Nanobody design against a Chloroflexota haloacid dehalogenase

The target is haloacid dehalogenase from Chloroflexota: MHKHKTAVFVKLIEDGKLPLRPGVKRLMKEVNDAGLLLGICTTSNEKAAQAVVNGLLSDIEFEFVLAGDIVSKKKPDPEIYNLALTKSGFSPEECIVIEDSRNGVLAARAAGLNIVATTNVYTASEDLSPANIIVTCLGDADGEKCELKKGGEGMDYEGVLHLSQLMDYFEPTK

The starting nanobody, numbered sequentially along its chain, is: EVQLVESGGGLVQAGGSLRLSCVASGIDLDLHVLAWYRQPPGNERDWVATIGLAATNYADSVKGRFTVSRDNAKNTLYLQMNSLEPEDTATYYCWDKDNRIWGQGTLVTVSS

Predicted structure:
């Protein structure tokens, strides 16, 4: 019996800013529905992270929530992502990171992870090119649509970037 | 033309050591996330190790025996394999995660 597992690590919490980026919660639900591991890795302290989880994401199951104050070294140091790898037990090849900042992309890259970066008005001038895929957002069918900026060659998406497409893209066997 | 070429494979006795090389041409490996995979005879490719920019991760089956390193000046990824076991017999491939390309493979046979 073989069980392919994929872990998704999401950076969600930007210094108290709301609402969630388009498509983020949808992707989390897709991870939950697929029975795959979902974790949060955020620069916010534990109290702020839990407030967002309890307030906006109470219907989402997380394997862990890793807040920035539990690590001694902050992004771009990979410590928080190395901790996520240890807690998940997965290889870097089995993990997908959703990030939105250069420091977060550099941290995930230093840990050797697969990286999807989303842009926003606050990071629009940041160089996210170290990410494998760069999009404007993940997209929602009834909301803001995803526009591909870098990577994602061969993905057949229609403005909404789904978990299955990301898993297929990052599979090294083609 | 972009290529990754592995070398250093061969026949070795159990308990022995080998060092594999993966040399890139047509691309610069500096700052790339790189990995080693292996394909035992008649099986699928298995993950061996991934080297990120600051951290290296190993499959449990090779931890403590294998070491990944890179030499950016030589555009080369290395796999040092110590305390080899017959179960390590496989074709070894390097993978460039950033360019999504495979090397051609080098065969390692570990005899008992």
């Amino acid at each position: 019996m073989h069980k392919h597992k994929t872990a998704v690590f999401v950076k969600l919490i930007e210094d108290g800013k709301l609402p969630l980026r388009p498509g983020v919660k949808r992707l989390m639900k897709e991870v939950n529905d697929a029975g795959l591991l979902l974790g949060i890795c955020t620069t916010s302290n534990e109290k702020a992270a839990q407030a967002v989880v309890n307030g906006l994401l109470s219907d989402i199951e997380f394997e862990f929530v890793l807040a920035g104050d539990i690590v001694s070294k902050k992004k771009p140091d990979p410590e928080i992502y190395n901790l996520a790898l240890t807690k998940s037990g997965f290889s870097p090849e089995e993990c997908i990171v959703i990030e939105d900042s250069r420091n977060g992309v550099l941290a995930a890259r230093a840990a050797g992870l697969n990286i999807v970066a989303t842009t926003n008005v606050y990071t629009a001038s940041e160089d996210l090119s170290p990410a494998n895929i760069i999009v404007t957002c993940l997209g929602d069918a009834d909301g803001e649509k995803c526009e591909l900026k870098k990577g994602g060659e061969g993905m057949d998406y229609e403005g909404v970037l789904h978990l299955s497409q990301l898993m297929d893209y990052f599979e090294p066997t083609k | 033309e972009v290529q990754l070429v592995e070398s250093g494979g061969g026949l070795v006795q159990a308990g022995g050591s080998l060092r594999l090389s993966c040399v890139a041409s047509g691309i610069d490996l500096d700052l790339h996330v790189l990995a080693w995979y292996r394909q035992p005879p008649g099986n699928e490719r298995d993950w061996v190790a991934t080297i990120g920019l600051a951290a290296t991760n190993y499959a449990d089956s090779v931890k403590g025996r294998f070491t990944v390193s890179r030499d950016n000046a030589k555009n080369t990824l290395y796999l040092q394999m110590n305390s080899l076991e017959p179960e390590d017999t496989a074709t070894y491939y390097c993978w460039d995660k950033d360019n999504r390309i495979w090397g051609q493979g080098t065969l390692v046979t570990v005899s008992s």

All structures and binding outcomes here are computed, not measured.

1. The first candidate combines L31F in CDR1 with L53N and A55R in CDR2. L31 hydrogen-bonds through its backbone to target R109, L53 lies against R109, and L53 and A55 both make backbone bonds to target A110. The complex is predicted to be far less stable. No reliable pose emerges, so the responsible replacement cannot be identified.

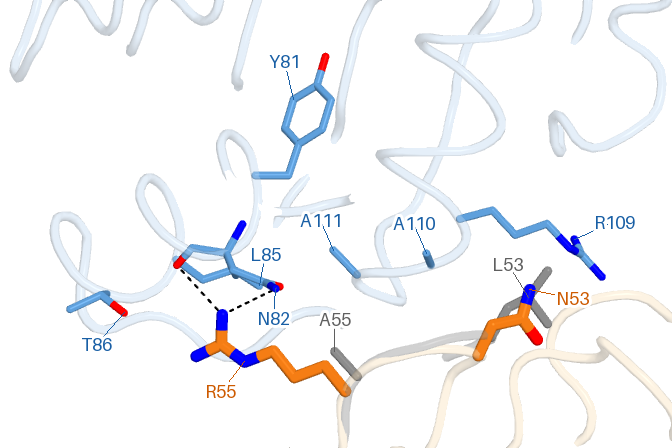
A55R and L53N near target N82, R109 and A110, with old side chains gray, new ones orange and target residues blue. Throughout, dashed lines are the polar contacts of just the one model drawn; the text goes by what most predictions agree on, which may be fewer bonds.

2. G52I and L53A alter neighboring CDR2 residues: G52 grazes target R109, A110 and G112, while L53 rests on R109. Relative to the parent sequence, predicted binding deteriorates sharply. The model finds no convincing placement, perhaps because branched isoleucine needs room that glycine does not.

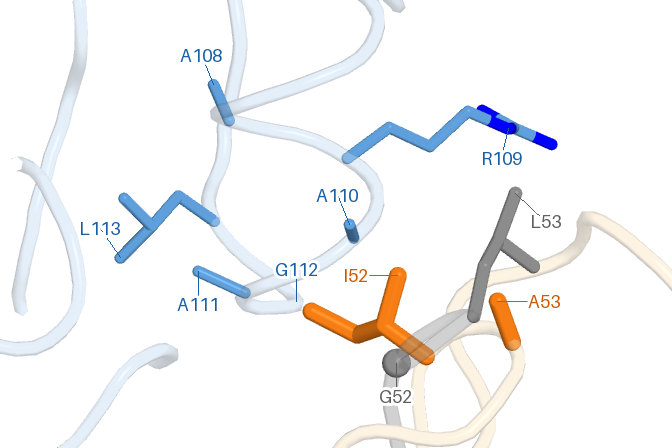
G52I and L53A, laid onto the parent's pose, beside target R109, A110 and G112.

3. This candidate pairs T50V with G52E. T50, in CDR2, touches target P92 and hydrogen-bonds to target E93; G52 skims the target's R109–G112 stretch. Expected binding drops steeply, with no dependable pose. Valine lacks threonine's hydroxyl and glutamate adds bulk and charge, so either could be responsible.

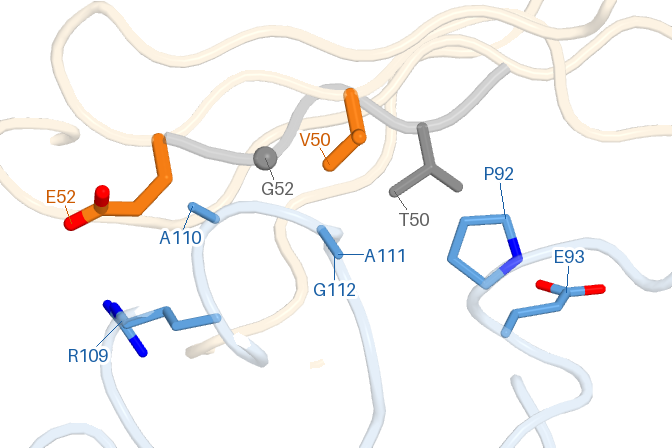
T50V and G52E near target P92, E93 and A110.

4. V33Q replaces a CDR1 valine resting on target G112, and T50S trims the threonine contacting target P92 and E93. Introducing them greatly decreases predicted affinity. Q33 hydrogen-bonds to target R109, N132 and the L113 backbone, while S50 keeps E93 but loses P92. Binder L53 and A54 also lose their backbone bonds to target A110, suggesting that the new contacts come at the cost of displacing CDR2.

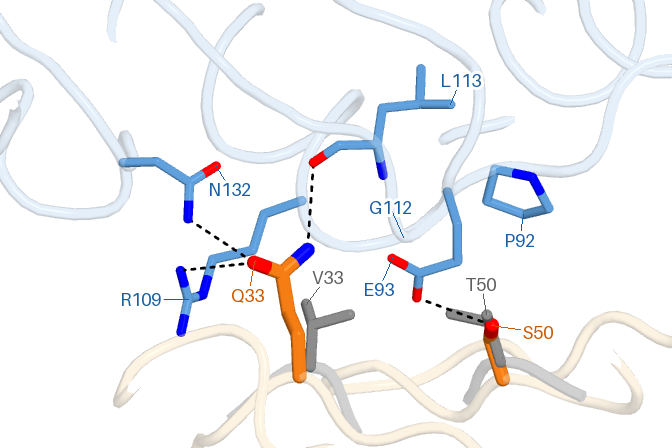
V33Q and T50S among target P92, E93, R109, L113 and N132.

5. N57H changes a CDR2 asparagine that lies against target P92. The target is predicted to find this candidate a tighter partner. Histidine keeps P92, reaches target L85 and hydrogen-bonds to the backbone of target A111. Its compact, polar ring probably suits a patch offering both nonpolar surface and backbone partners. This becomes the parent sequence.

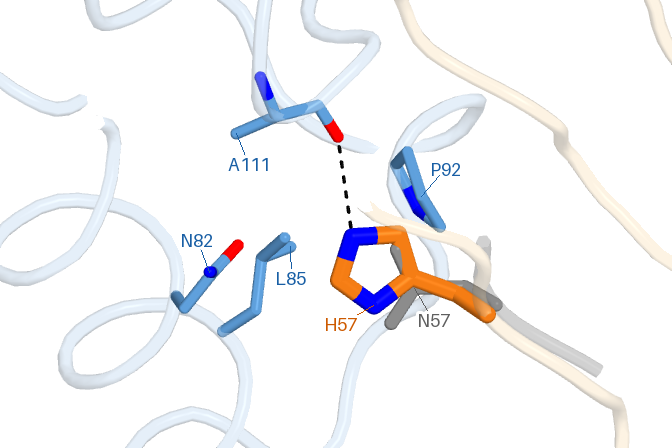
N57H beside target L85, P92 and A111.

6. L31I, G52N and H57D come together. L31 bonds to target R109 through its backbone, G52 brushes the adjoining stretch, and H57 contacts target L85, P92 and A111. The modelled complex is much less stable and has no trustworthy pose. Crowding at position 52 and a charge in place of the histidine ring are both plausible causes.

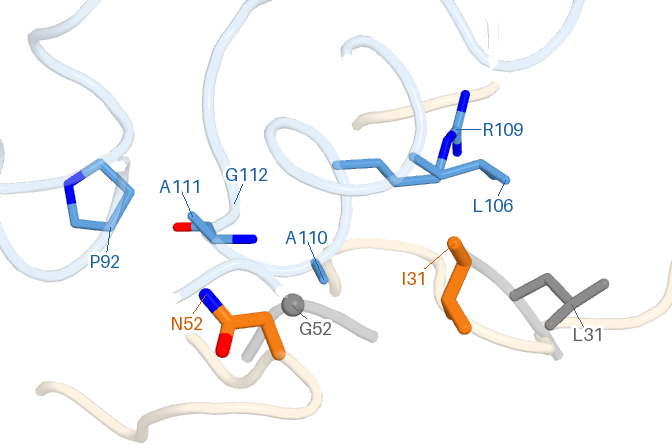
G52N and L31I near target R109, A110 and G112.

7. L31Y changes the residue backbone-bonded to target R109, and R100I replaces a CDR3 arginine that lies along target Y169 and hydrogen-bonds to its backbone. Predicted binding deteriorates severely, with no settled pose. Isoleucine cannot reproduce arginine's reach or side-chain hydrogen bonding, though its effect is not isolated.

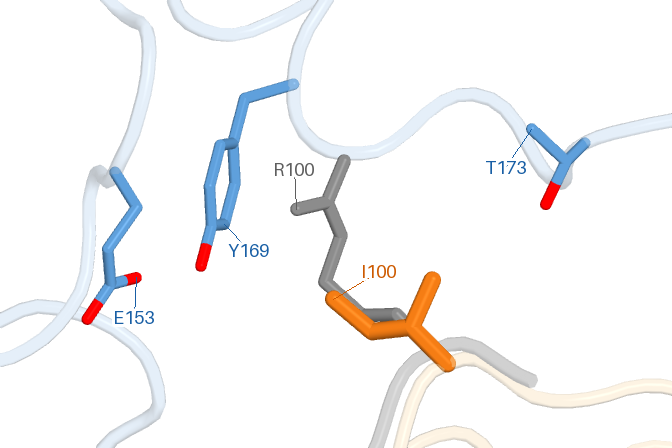
R100I near target Y169 and T173.

8. L31E, again at the backbone contact with target R109, accompanies K97W. K97, in CDR3, forms a salt bridge with target E93 and hydrogen-bonds to target N114 and the G112 backbone. Computed binding drops far below the parent's. No credible pose remains; a bulky, neutral tryptophan seems poorly suited to this polar site, although E31 may contribute.

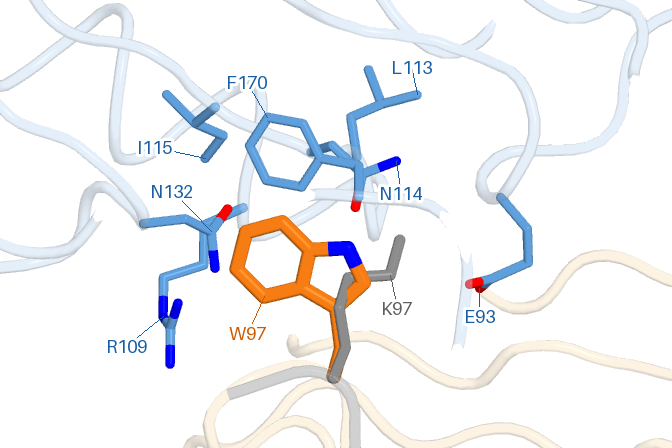
K97W, laid onto the parent's pose, near target E93 and N114.

9. T50D alters the threonine bonded to target E93, and L53F enlarges the leucine against target R109 and A110. Introducing them cuts predicted affinity heavily and leaves the placement uncertain. Aspartate could repel E93, and phenylalanine could crowd the target helix.

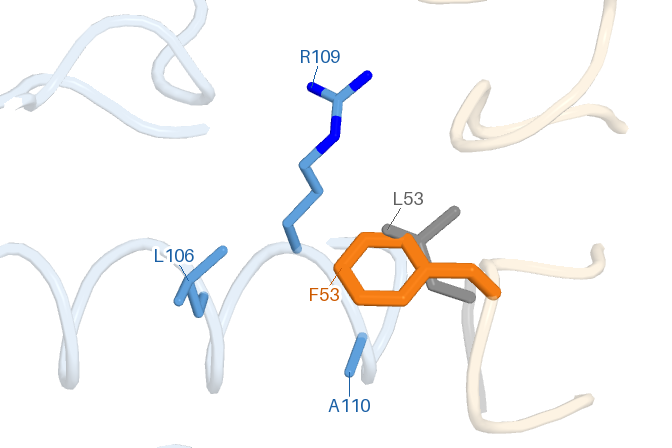
L53F beside target L106, R109 and A110.

10. L53A, A54G and A55S rework the CDR2 segment whose backbone bonds to target A110; L53 also leans on R109 and A110, and A54 on A110. The target is expected to find this a tighter partner. A53 still touches A110, G54 and S55 keep their backbone bonds, and S55 adds hydrogen bonds to target N82 and the A110 backbone. Binder W102 loses hold of target T173. Small residues and a hydroxyl plausibly fit this helix well, and all three replacements enter the parent sequence. Alanine's acceptability here also points to G52I as candidate 2's problem.

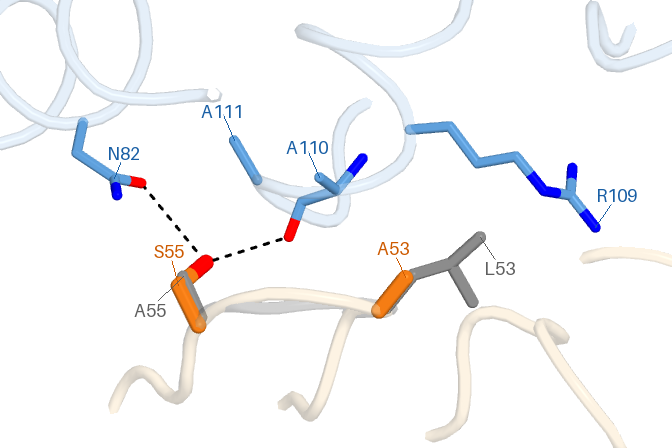
A55S and L53A near target N82, R109 and A110.

11. H57Y replaces the histidine that contacts target L85, P92 and A111 and now also hydrogen-bonds to N82. The complex is predicted to be far less stable. Tyrosine preserves those contacts and packs against A111, but binder S55 loses its backbone-to-backbone bond with target A110, and binder Y37 no longer packs against target E93. The larger ring may nudge its neighbors out of position.

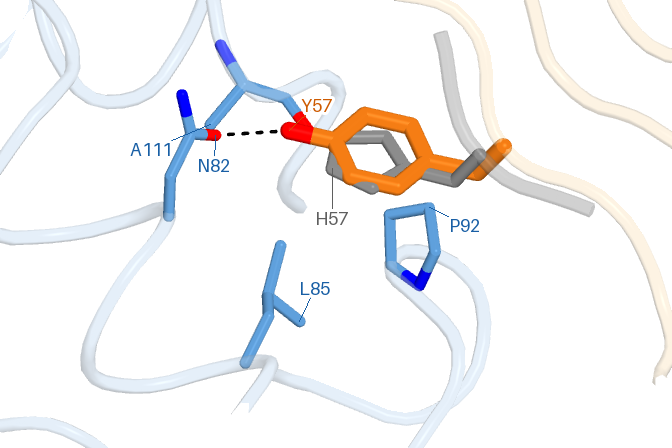
H57Y among target N82, L85, P92 and A111.

12. L31Q and H32G change CDR1, where L31 is backbone-bonded to target R109 and H32 only grazes it. Relative to the parent sequence, predicted binding improves. The local contacts stay the same, but binder A53 gains a backbone bond to target R109 and W102 regains its bond to target T173, while Y37 leaves target P172. The benefit may be indirect, through loop positioning. Both replacements are carried forward.

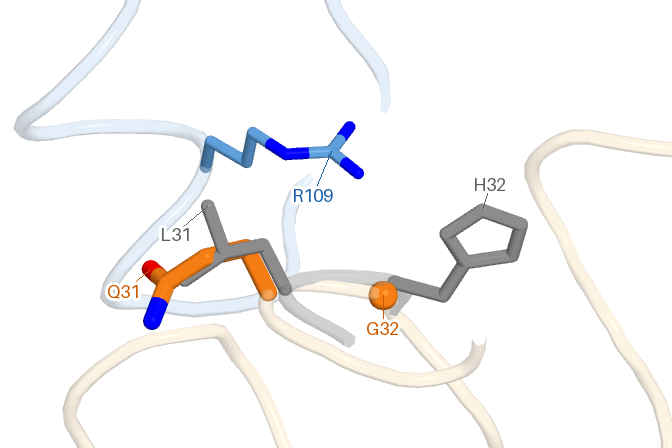
L31Q and H32G beside target R109.

13. G52R alone replaces the glycine skimming target R109, A110 and G112. Expected binding drops drastically, and no reliable pose is found. Together with the isoleucine, glutamate and asparagine candidates, this suggests that position 52 lacks room for a sizeable side chain or needs glycine's backbone flexibility.

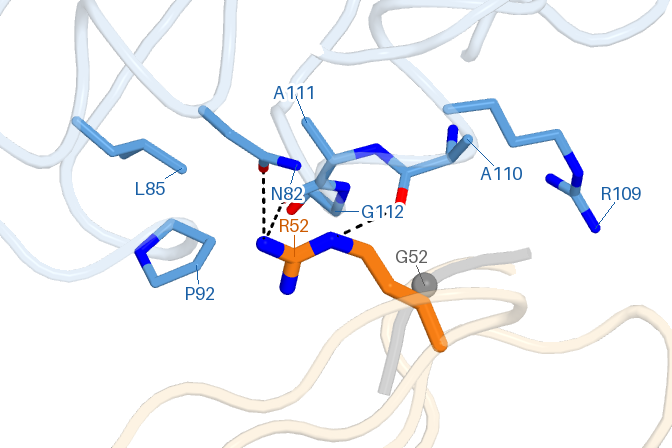
G52R near target R109, A110 and G112.

14. L29V and D30S change CDR1 residues with no steady target contact, while G54S changes a residue backbone-bonded to target A110. Introducing them increases predicted affinity. S54 keeps that bond, V29 and S30 still lack steady contacts, and binder S55 gives up its additional bond to the A110 backbone. The contacts do not explain the gain. This becomes the parent sequence.

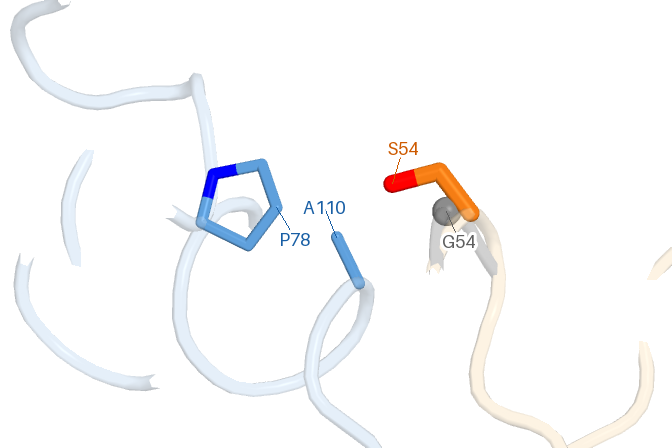
G54S near target P78 and A110.

15. Q31Y changes the residue whose backbone bonds to target R109. The target is predicted to find this an essentially unchanged partner, and the parent sequence stays. Tyrosine makes the same bond, so the side chain apparently matters little. That makes R100I the likelier cause in candidate 7, although the backgrounds differ.

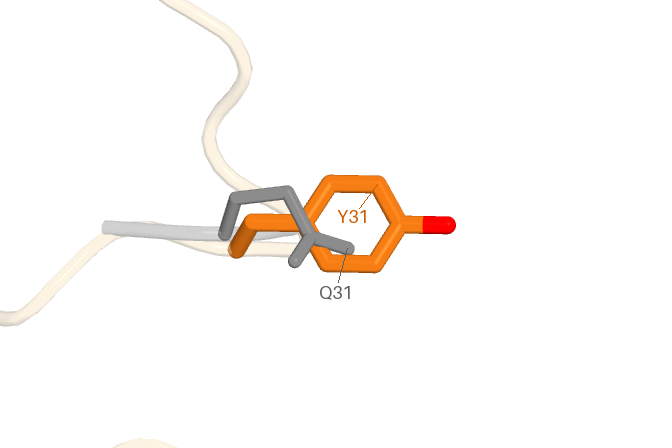
Q31Y, with no target residue close enough to be drawn.

16. V33Q, this time alone, replaces the valine against target R109 and G112. The modelled complex is less stable. Glutamine keeps R109 but loses G112; binder D98 gains a hydrogen bond to target N132, while W102 stops packing against target T173. Compact, nonpolar valine probably fits against the target's glycine better than a longer, polar side chain.

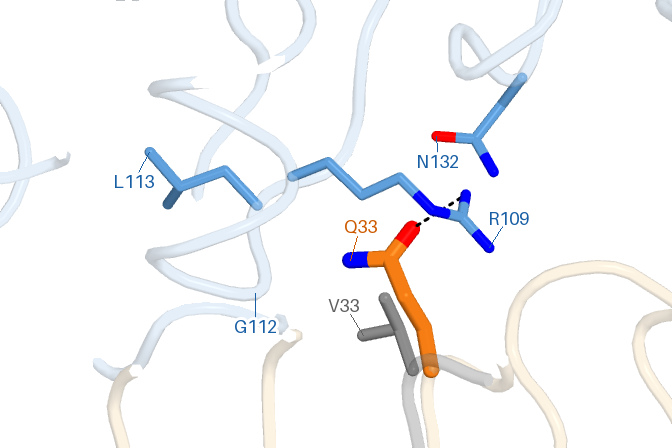
V33Q among target R109, G112 and N132.

17. A35Y enlarges a CDR1 alanine that only brushes target E93, and W95Q replaces the CDR3 tryptophan resting on target P172. Predicted binding deteriorates greatly. Y35 packs against E93 and bonds to the backbones of target E93 and G112, but Q95 hardly reaches P172. Binder Y37 and T50 lose their bonds to E93, and A53 its bond to target R109. Tyrosine may displace the existing partners while glutamine sacrifices ring packing.

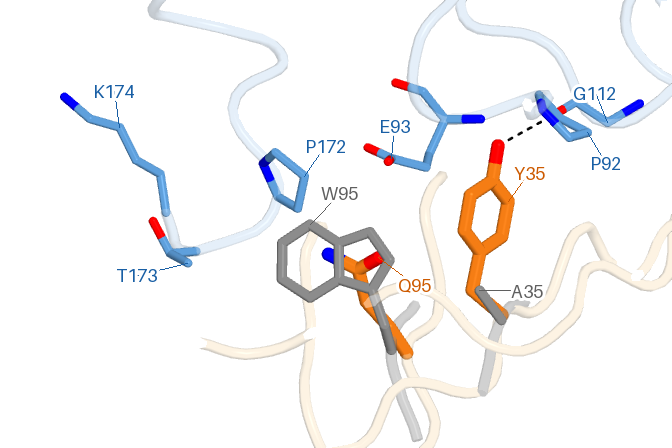
A35Y and W95Q near target E93, G112 and P172.

18. This candidate combines Q31E, A53Y and K97T. Q31 is backbone-bonded to target R109, A53 likewise to R109 and A110, and K97 links target E93, G112 and N114. Computed binding drops sharply. E31 keeps its bond, but Y53 loses its backbone bonds, and T97 contacts only E93, without a salt bridge. Binder Y37 and T50 also lose their bonds to E93. New contacts, including binder R100 with target F170, apparently cannot compensate for disrupting both CDR2 and the E93 network.

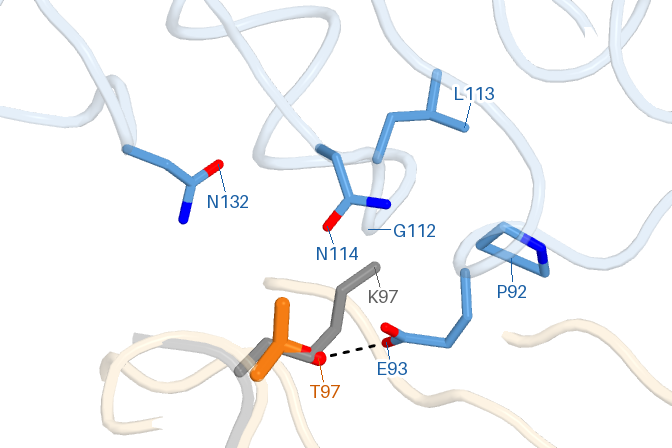
K97T near target E93, G112 and N114.

The best design overall is candidate 14, predicted to bind far better than the start, with a confidently modelled interface. It carries L29V, D30S, L31Q, H32G, L53A, A54S, A55S and N57H: EVQLVESGGGLVQAGGSLRLSCVASGIDVSQGVLAWYRQPPGNERDWVATIGASSTHYADSVKGRFTVSRDNAKNTLYLQMNSLEPEDTATYYCWDKDNRIWGQGTLVTVSS

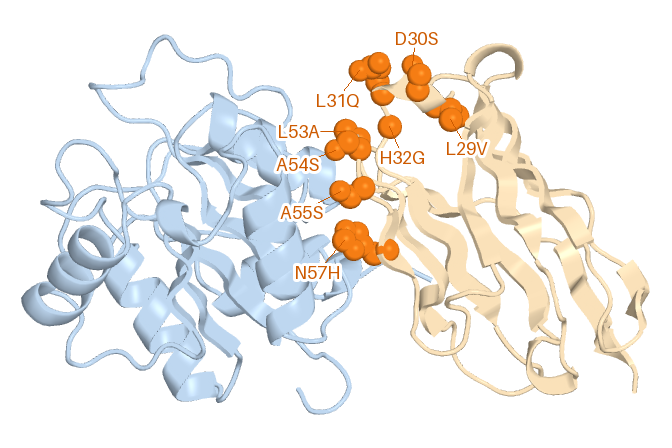
The final complex, with the target pale blue, the binder pale orange and side chains that differ from the start as orange spheres.

The predictions favor small residues at binder positions 53–55, bonding through their backbones to target R109 and A110, with G52 preserved and S55 reaching target N82. Histidine suits position 57, against target L85 and P92, and valine suits position 33, against target G112. Target E93 is best served by the hydroxyls of Y37 and T50 and the charge of K97, although these were never changed alone. The favored design also keeps D98 paired with target R109, R100 along target Y169, W47 on target S91–E93, and W95 and W102 on target P172. Position 31 appears permissive. The predictions disfavor bulk at 52, tyrosine at 57 and glutamine at 33, and, less certainly, large residues at 35 and 53 or losing R100. On this target, new side-chain contacts are not expected to help when they cost the backbone pairing at A110 or the bonds around E93.